# Fitting a nanobody to a Flavisolibacter DUF6916 protein

How does a binder cover oily side chains while satisfying the polar groups beside them? Our target, a DUF6916 domain-containing protein from Flavisolibacter, poses this problem: its strands mix valines, proline and phenylalanine with glutamates, and the surrounding loops add tyrosines and glutamines. All structures and binding effects here are computed predictions, not experimental findings.

Target: MEVALQLLTASDFQSQVSKDFSIHFPNEVATAQLVKVVEMPPYANVERKPFSILLQTTQKDHYYQQAIYTIEQPALGSMQIFLVPVECNEAGMQYEAVFS

Starting nanobody, our first working design: QVQLVESGGGVVQPGRSLRLSCAASGSTSNINMMGWYRQAPGKQRELVASIFGKSGFKNYADSVKGRFTISRDNSKNTMYLQMNSLKPEDTAVYYCYAQLRYRDPGRSPENYQYWGQGTQVTVSS

Co-folded model of the target and the binder:
């Protein structure tokens, strides 16, 4: 049930804002909430507008380095996404992915 | 492009202190996180300490909590690791690491991680 990432759009993720995603890290499966989707200006002649998503975890005393991780969401399926840890707030570490 | 240059390593007796420095140069405006990793012979490279973003959120390996302090001087693009109460098990090559925010959809994600050349820390028993 793996999804081709080039077929996903910002709208596909927008309908999942505030919903839970499962992120498969090396030593745990963490729940993350999708907190926002940001569309970006297109570069060159691309078929899909670039966009980013921001995922909120509850990881406060650790985090995982940027890498490709398996992410699952009931409406979207299973995805292999490059995540970058970008900041930690009171709820925990946030991760960002850019779709281009 | 980012270049990282470590300094401050050396040979010290147990219980002594060292201060490592890492100067960052090049396209540093997008650096999201900086940190120190170490690798002892026969072991995997491990995170020692990191410092994130504008907030300065810090993370430490359990083995160094209370003994090591990470800090940075943004005016000099320099990060420091103050290593107090050094133990023989702290002996390793220490690497500076920088992670840039992935923001250019036309570039490979691997181009957003940078490593220094490493500096040896040896704590003689």

Every mutation is in the binder, and each trial is compared with the working design.

## Trial 1: Phenylalanine in place of Asn32, glutamate in place of Phe52, phenylalanine in place of Tyr97

Problem: Asn32 hydrogen-bonds to target Pro85's backbone, Phe52 covers target Pro85, Val86 and Met93, and Tyr97 grazes target Gln66. What happens when all three change?

Solution: Predicted binding is greatly reduced, and no reliable complex emerges. A charge against nonpolar surface may contribute.

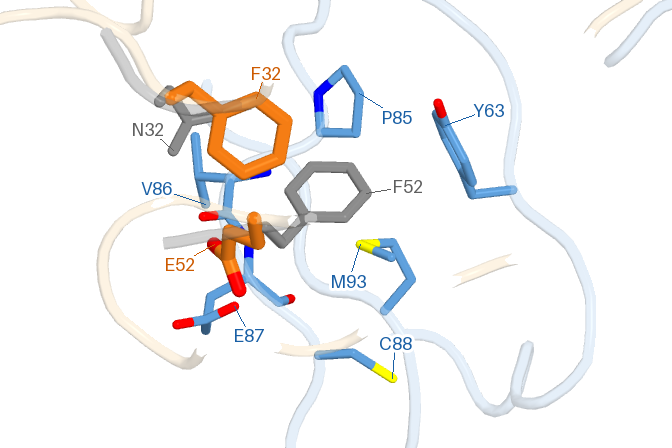
Phe32 and Glu52 (orange; old side chains gray), overlaid on the earlier pose near target Pro85, Val86 and Met93 (blue). Each close-up shows one of several predicted models, with close polar atoms joined by dashes; only those that persist from model to model count as bonds in the text.

## Trial 2: Lysine in place of Phe52

Problem: Can a long, positive side chain replace the ring on target Pro85, Val86 and Met93?

Solution: Predicted affinity decreases, and the binder's placement is uncertain. This patch probably prefers a flat, nonpolar partner.

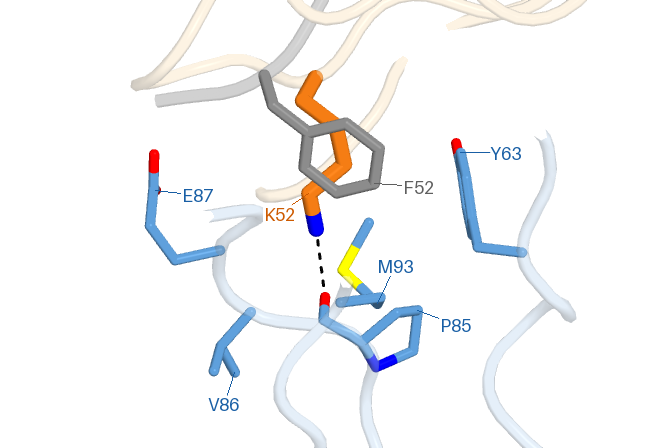
Lysine in place of Phe52, near target Pro85, Val86 and Met93.

## Trial 3: Phenylalanine in place of Met33, leucine in place of Tyr97, arginine in place of Pro109

Problem: Met33 touches target Tyr63, Tyr97 skims target Gln66, and Pro109 rests on target Phe82. Do different shapes help?

Solution: The combination is predicted to be deleterious. Without a dependable structure, contacts cannot explain why.

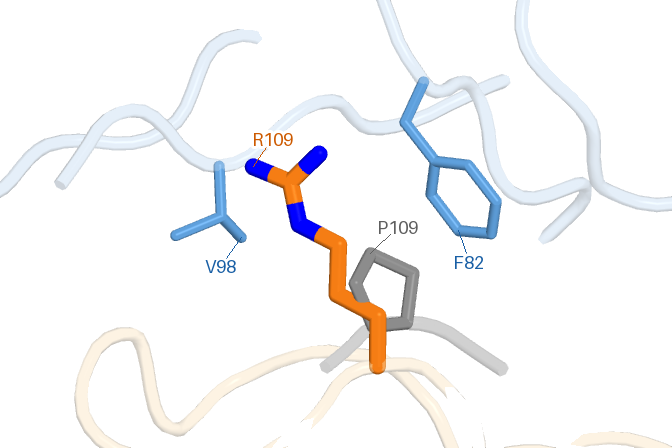
Arginine in place of Pro109, near target Phe82 and Val98.

## Trial 4: Proline in place of Tyr102

Problem: Tyr102, in CDR3, leans on target Val98. What does a smaller, rigid residue do?

Solution: Predicted binding is improved, and the mutation is kept. Pro102 contacts target Val84, Glu96 and Val98, although binder Arg103 loses its salt bridge to that glutamate. The compact ring probably fits the strands more closely and steadies the loop.

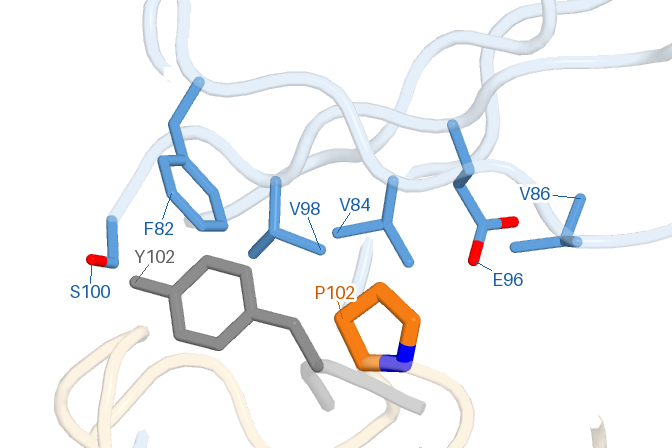
Proline in place of Tyr102, near target Val84, Glu96 and Val98.

## Trial 5: Leucine in place of Phe52, phenylalanine in place of Asn59, aspartate in place of Arg101

Problem: Phe52 and Asn59 both touch target Tyr63, while Arg101 forms a salt bridge with target Glu96. How does this combination fare?

Solution: The modelled interaction gets weaker, with no trustworthy pose. Repulsion between Asp101 and target Glu96 is one possible cause.

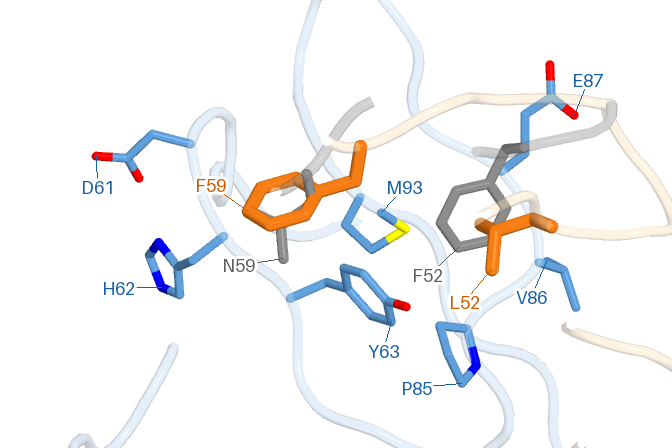
New Leu52 and Phe59, near target Tyr63, Pro85 and Met93.

## Trial 6: Alanine in place of Ser50, glutamine in place of Arg101, glycine in place of Pro102

Problem: Ser50 hydrogen-bonds to target Tyr63, Arg101 pairs with target Glu96, and Pro102 covers target Val84 and Val98. What follows from shrinking them?

Solution: Predicted affinity decreases sharply, leaving the arrangement unresolved. Removing a hydroxyl, a charge and a backbone constraint could each cost something.

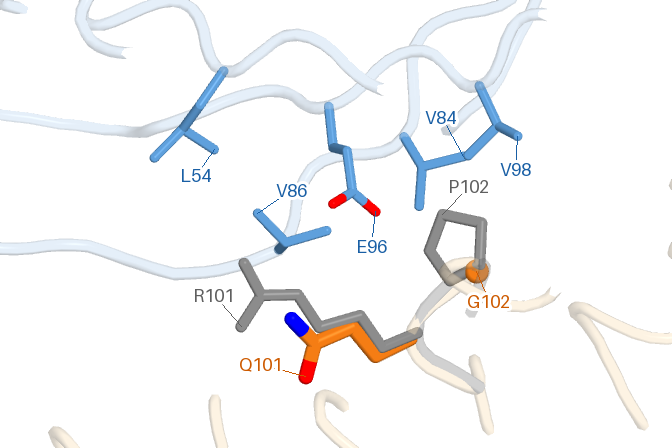
New Gln101 and Gly102, near target Val84, Glu96 and Val98.

## Trial 7: Isoleucine in place of Asn32, phenylalanine in place of Ser50, leucine in place of Pro105

Problem: Asn32 hydrogen-bonds to the target backbone and Ser50 to target Tyr63, while Pro105 touches target Met40, Tyr43 and Pro50. Is more hydrophobic bulk useful?

Solution: Predicted binding is reduced. No convincing complex appears, so crowding at binder position 50 is only a guess.

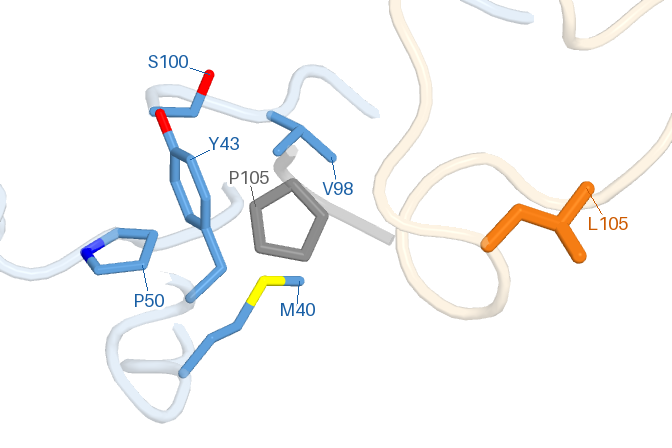
Leucine in place of Pro105, overlaid on the earlier pose near target Met40, Tyr43 and Pro50.

## Trial 8: Alanine in place of Asn32, tryptophan in place of Phe57, proline in place of Asp104

Problem: Asn32 hydrogen-bonds to the backbone of target Pro85 and Val86, Phe57 meets target Lys60, Cys88 and Met93, and Asp104 has no lasting partner. Which way does this go?

Solution: The modelled interaction gets much stronger, and all three mutations enter the working design. Ala32 touches target Val86, Trp57 spans target Tyr63, Cys88 and Met93, and Pro104 covers target Met40, Pro50 and Val98, partly taking over from binder Pro105. Broader nonpolar coverage plausibly outweighs the lost hydrogen bonds, though this trial cannot apportion credit.

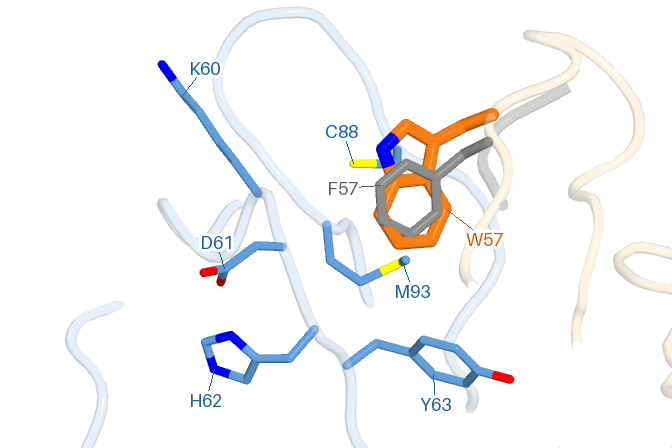
Tryptophan in place of Phe57, near target Tyr63, Cys88 and Met93.

## Trial 9: Phenylalanine in place of Trp57, threonine in place of Lys58, aspartate in place of Pro104

Problem: Trp57 and Pro104 hold the contacts just described, whereas Lys58 has no regular partner. What results?

Solution: Predicted binding is greatly reduced. Phe57 retains only target Cys88, and neither Thr58 nor Asp104 engages. Thinner packing at both patches is the likely reason, even though binder Pro105 regains its former contacts.

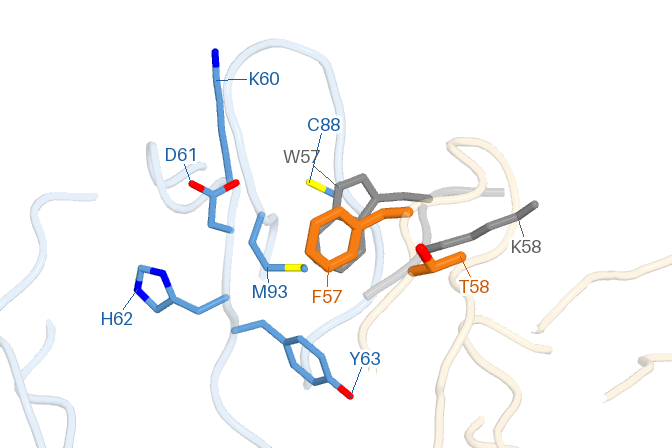
New Phe57 and Thr58, near target Tyr63, Cys88 and Met93.

## Trial 10: Arginine in place of Phe52, glutamine in place of Ser55, proline in place of Tyr112

Problem: Phe52 occupies the patch around target Pro85, Ser55 hydrogen-bonds to target Glu87 and Cys88, and Tyr112 lies against target Phe82. Can these replacements serve?

Solution: They are predicted to be strongly deleterious together. The geometry is uncertain, but losing two aromatic contacts may matter.

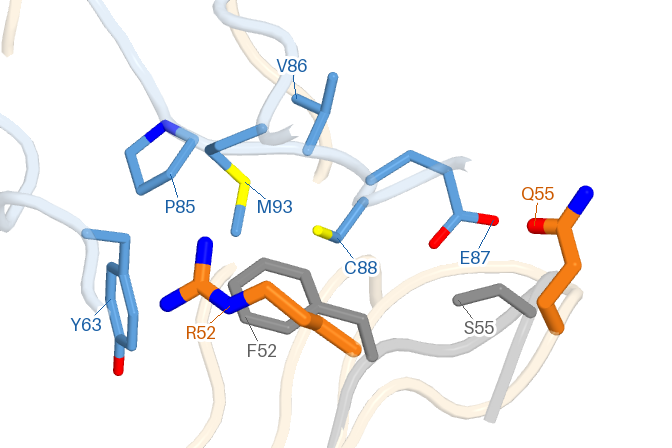
New Arg52 and Gln55, overlaid on the earlier pose near target Pro85, Glu87 and Cys88.

## Trial 11: Phenylalanine in place of Trp57

Problem: Trp57 bridges target Tyr63, Cys88 and Met93. Is one ring enough?

Solution: Predicted affinity decreases. Phe57 touches target Lys60 and Cys88 but misses the other two, suggesting that tryptophan's reach matters. The larger drop in trial 9 implies that binder Pro104 also helps, although position 58 changed there too.

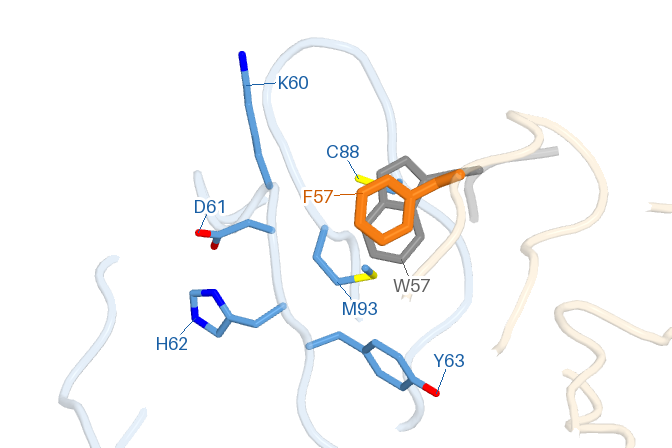
Phenylalanine in place of Trp57, near target Lys60, Tyr63 and Cys88.

## Trial 12: Leucine in place of Gln99, serine in place of Arg103, tyrosine in place of Pro105

Problem: Gln99 hydrogen-bonds to target Pro85's backbone, Arg103 again pairs with target Glu96, and Pro105 touches target Tyr43. What does this exchange bring?

Solution: Predicted affinity increases, and all three mutations carry forward. Leu99 preserves packing against target Gln66, Val84 and Pro85, while Ser103 merely brushes target Val98. Tyr105 lies against target Pro41 and Tyr43, hydrogen-bonding to that proline's backbone, and binder Tyr97 gains a hydrogen bond to target Gln66. Together these apparently repay the lost polar contacts.

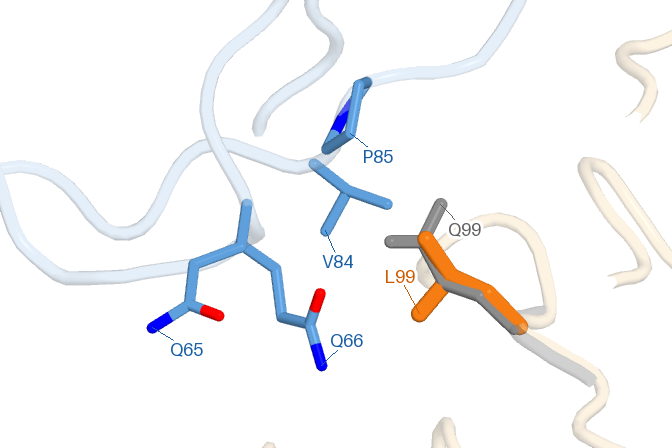
Leucine in place of Gln99, near target Gln66, Val84 and Pro85.

## Trial 13: Tyrosine in place of Phe52, tryptophan in place of Tyr97, arginine in place of Pro109

Problem: Phe52 covers target Tyr63, Pro85, Val86 and Met93, Tyr97 hydrogen-bonds to target Gln66, and Pro109 meets target Phe82. Do larger residues suit?

Solution: The modelled interaction gets much weaker. Tyr52 shifts to target Glu87, Cys88 and Met93, Trp97 loses the hydrogen bond, and binder Ser50 and Trp57 release target Tyr63. These disruptions probably outweigh Arg109's contacts with target Ile68 and Phe82.

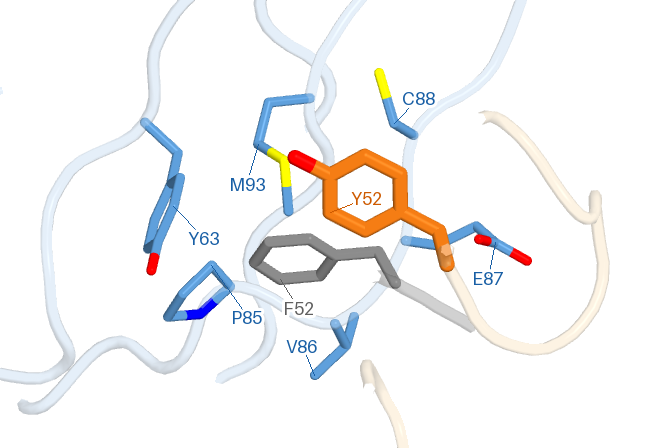
Tyrosine in place of Phe52, near target Glu87, Cys88 and Met93.

## Trial 14: Alanine in place of Ser50, glutamate in place of Tyr97, valine in place of Ser103

Problem: Ser50 hydrogen-bonds to target Tyr63 and Tyr97 to target Gln66, while Ser103 grazes target Val98. What happens without their hydroxyls?

Solution: Predicted binding is sharply reduced. Both hydrogen bonds vanish, a likely cause, and Val103 adds almost no contact.

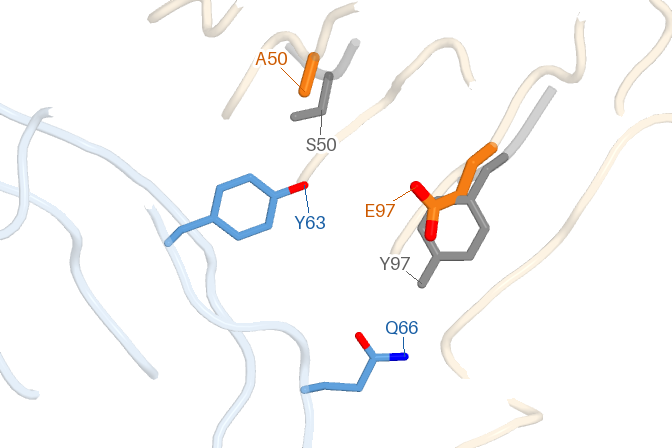
New Ala50 and Glu97, with target Tyr63 and Gln66.

## Trial 15: Serine in place of Asn30

Problem: Asn30, in CDR1, makes no persistent target contact. Does shortening it matter?

Solution: The mutation is predicted to be neutral and is not kept. Ser30 is equally unengaged, which probably explains why.

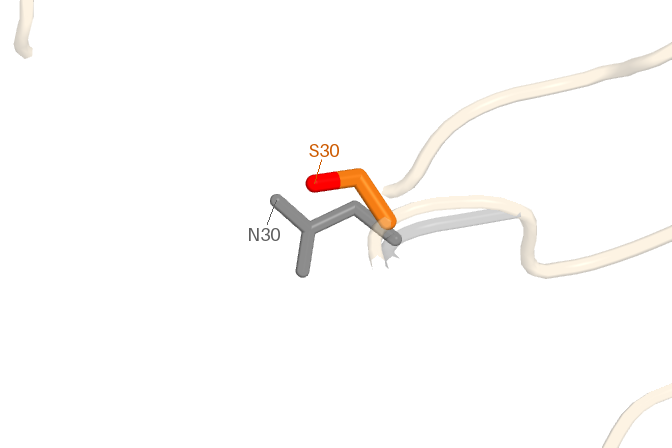
Serine in place of Asn30, with no target residue nearby.

## Trial 16: Glycine in place of Ser50, isoleucine in place of Leu99, glutamate in place of Tyr105

Problem: Ser50 hydrogen-bonds to target Tyr63, Leu99 meets target Gln66, Val84 and Pro85, and Tyr105 holds target Pro41 and Tyr43. How do the substitutes compare?

Solution: Predicted affinity decreases steeply. Gly50 loses contact, Ile99 keeps only target Gln66, and Glu105 only target Tyr43. The three losses probably accumulate.

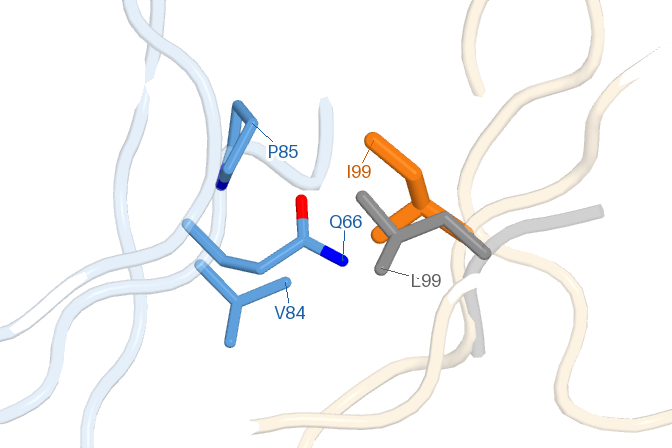
Isoleucine in place of Leu99, near target Gln66, Val84 and Pro85.

## Trial 17: Aspartate in place of Ser108

Problem: Ser108, in CDR3, lacks a consistent target partner. What does a negative charge do here?

Solution: Predicted binding is essentially unchanged, and the working design stands. Asp108 also finds no partner, presumably leaving its charge in water.

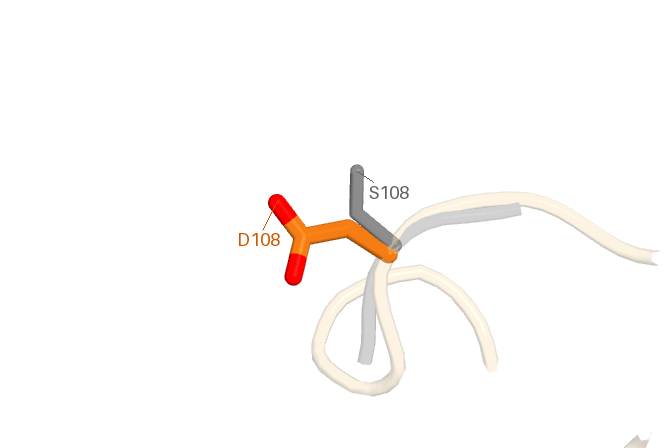
Aspartate in place of Ser108, with no target residue nearby.

## What does this target want?

The best design combines the mutations of trials 4, 8 and 12. Its interface is confidently modelled, and predicted binding is greatly improved over the start.

Final nanobody: QVQLVESGGGVVQPGRSLRLSCAASGSTSNIAMMGWYRQAPGKQRELVASIFGKSGWKNYADSVKGRFTISRDNSKNTMYLQMNSLKPEDTAVYYCYALLRPSPYGRSPENYQYWGQGTQVTVSS

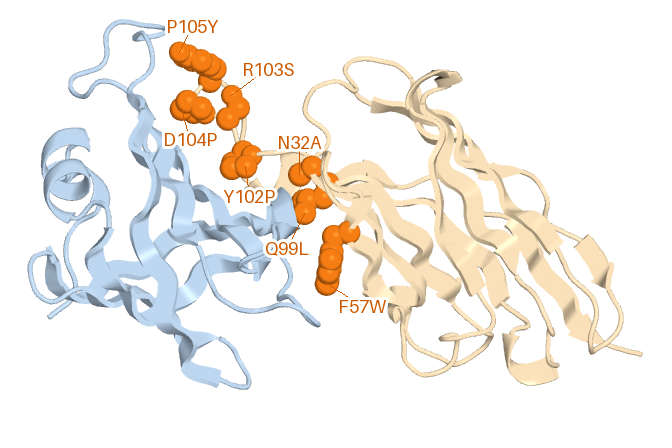
The final complex, with the target pale blue, the binder pale orange and mutated side chains as orange spheres.

In CDR2, the predictions favor aromatic rings: Phe52 over target Pro85 and Val86, and the broader Trp57 across target Tyr63, Cys88 and Met93. In CDR3, they favor compact Pro102 on target Val84 and Val98. Single mutations support these three choices.

Evidence from combined mutations points to small Ala32, nonpolar Leu99 and Pro104, aromatic Tyr105, and the rings of Pro109 and Tyr112 against target Phe82. Around this packing, the predictions favor matched polar partners: Ser50 for target Tyr63, Ser55 for target Glu87, Tyr97 for target Gln66, and Arg101 for target Glu96.

They argue against charge at binder position 52 and, less directly, against removing the hydroxyls at 50 and 97 or the positive charge at 101. The mutations tried at noncontacting positions 30 and 108 offer no predicted gain.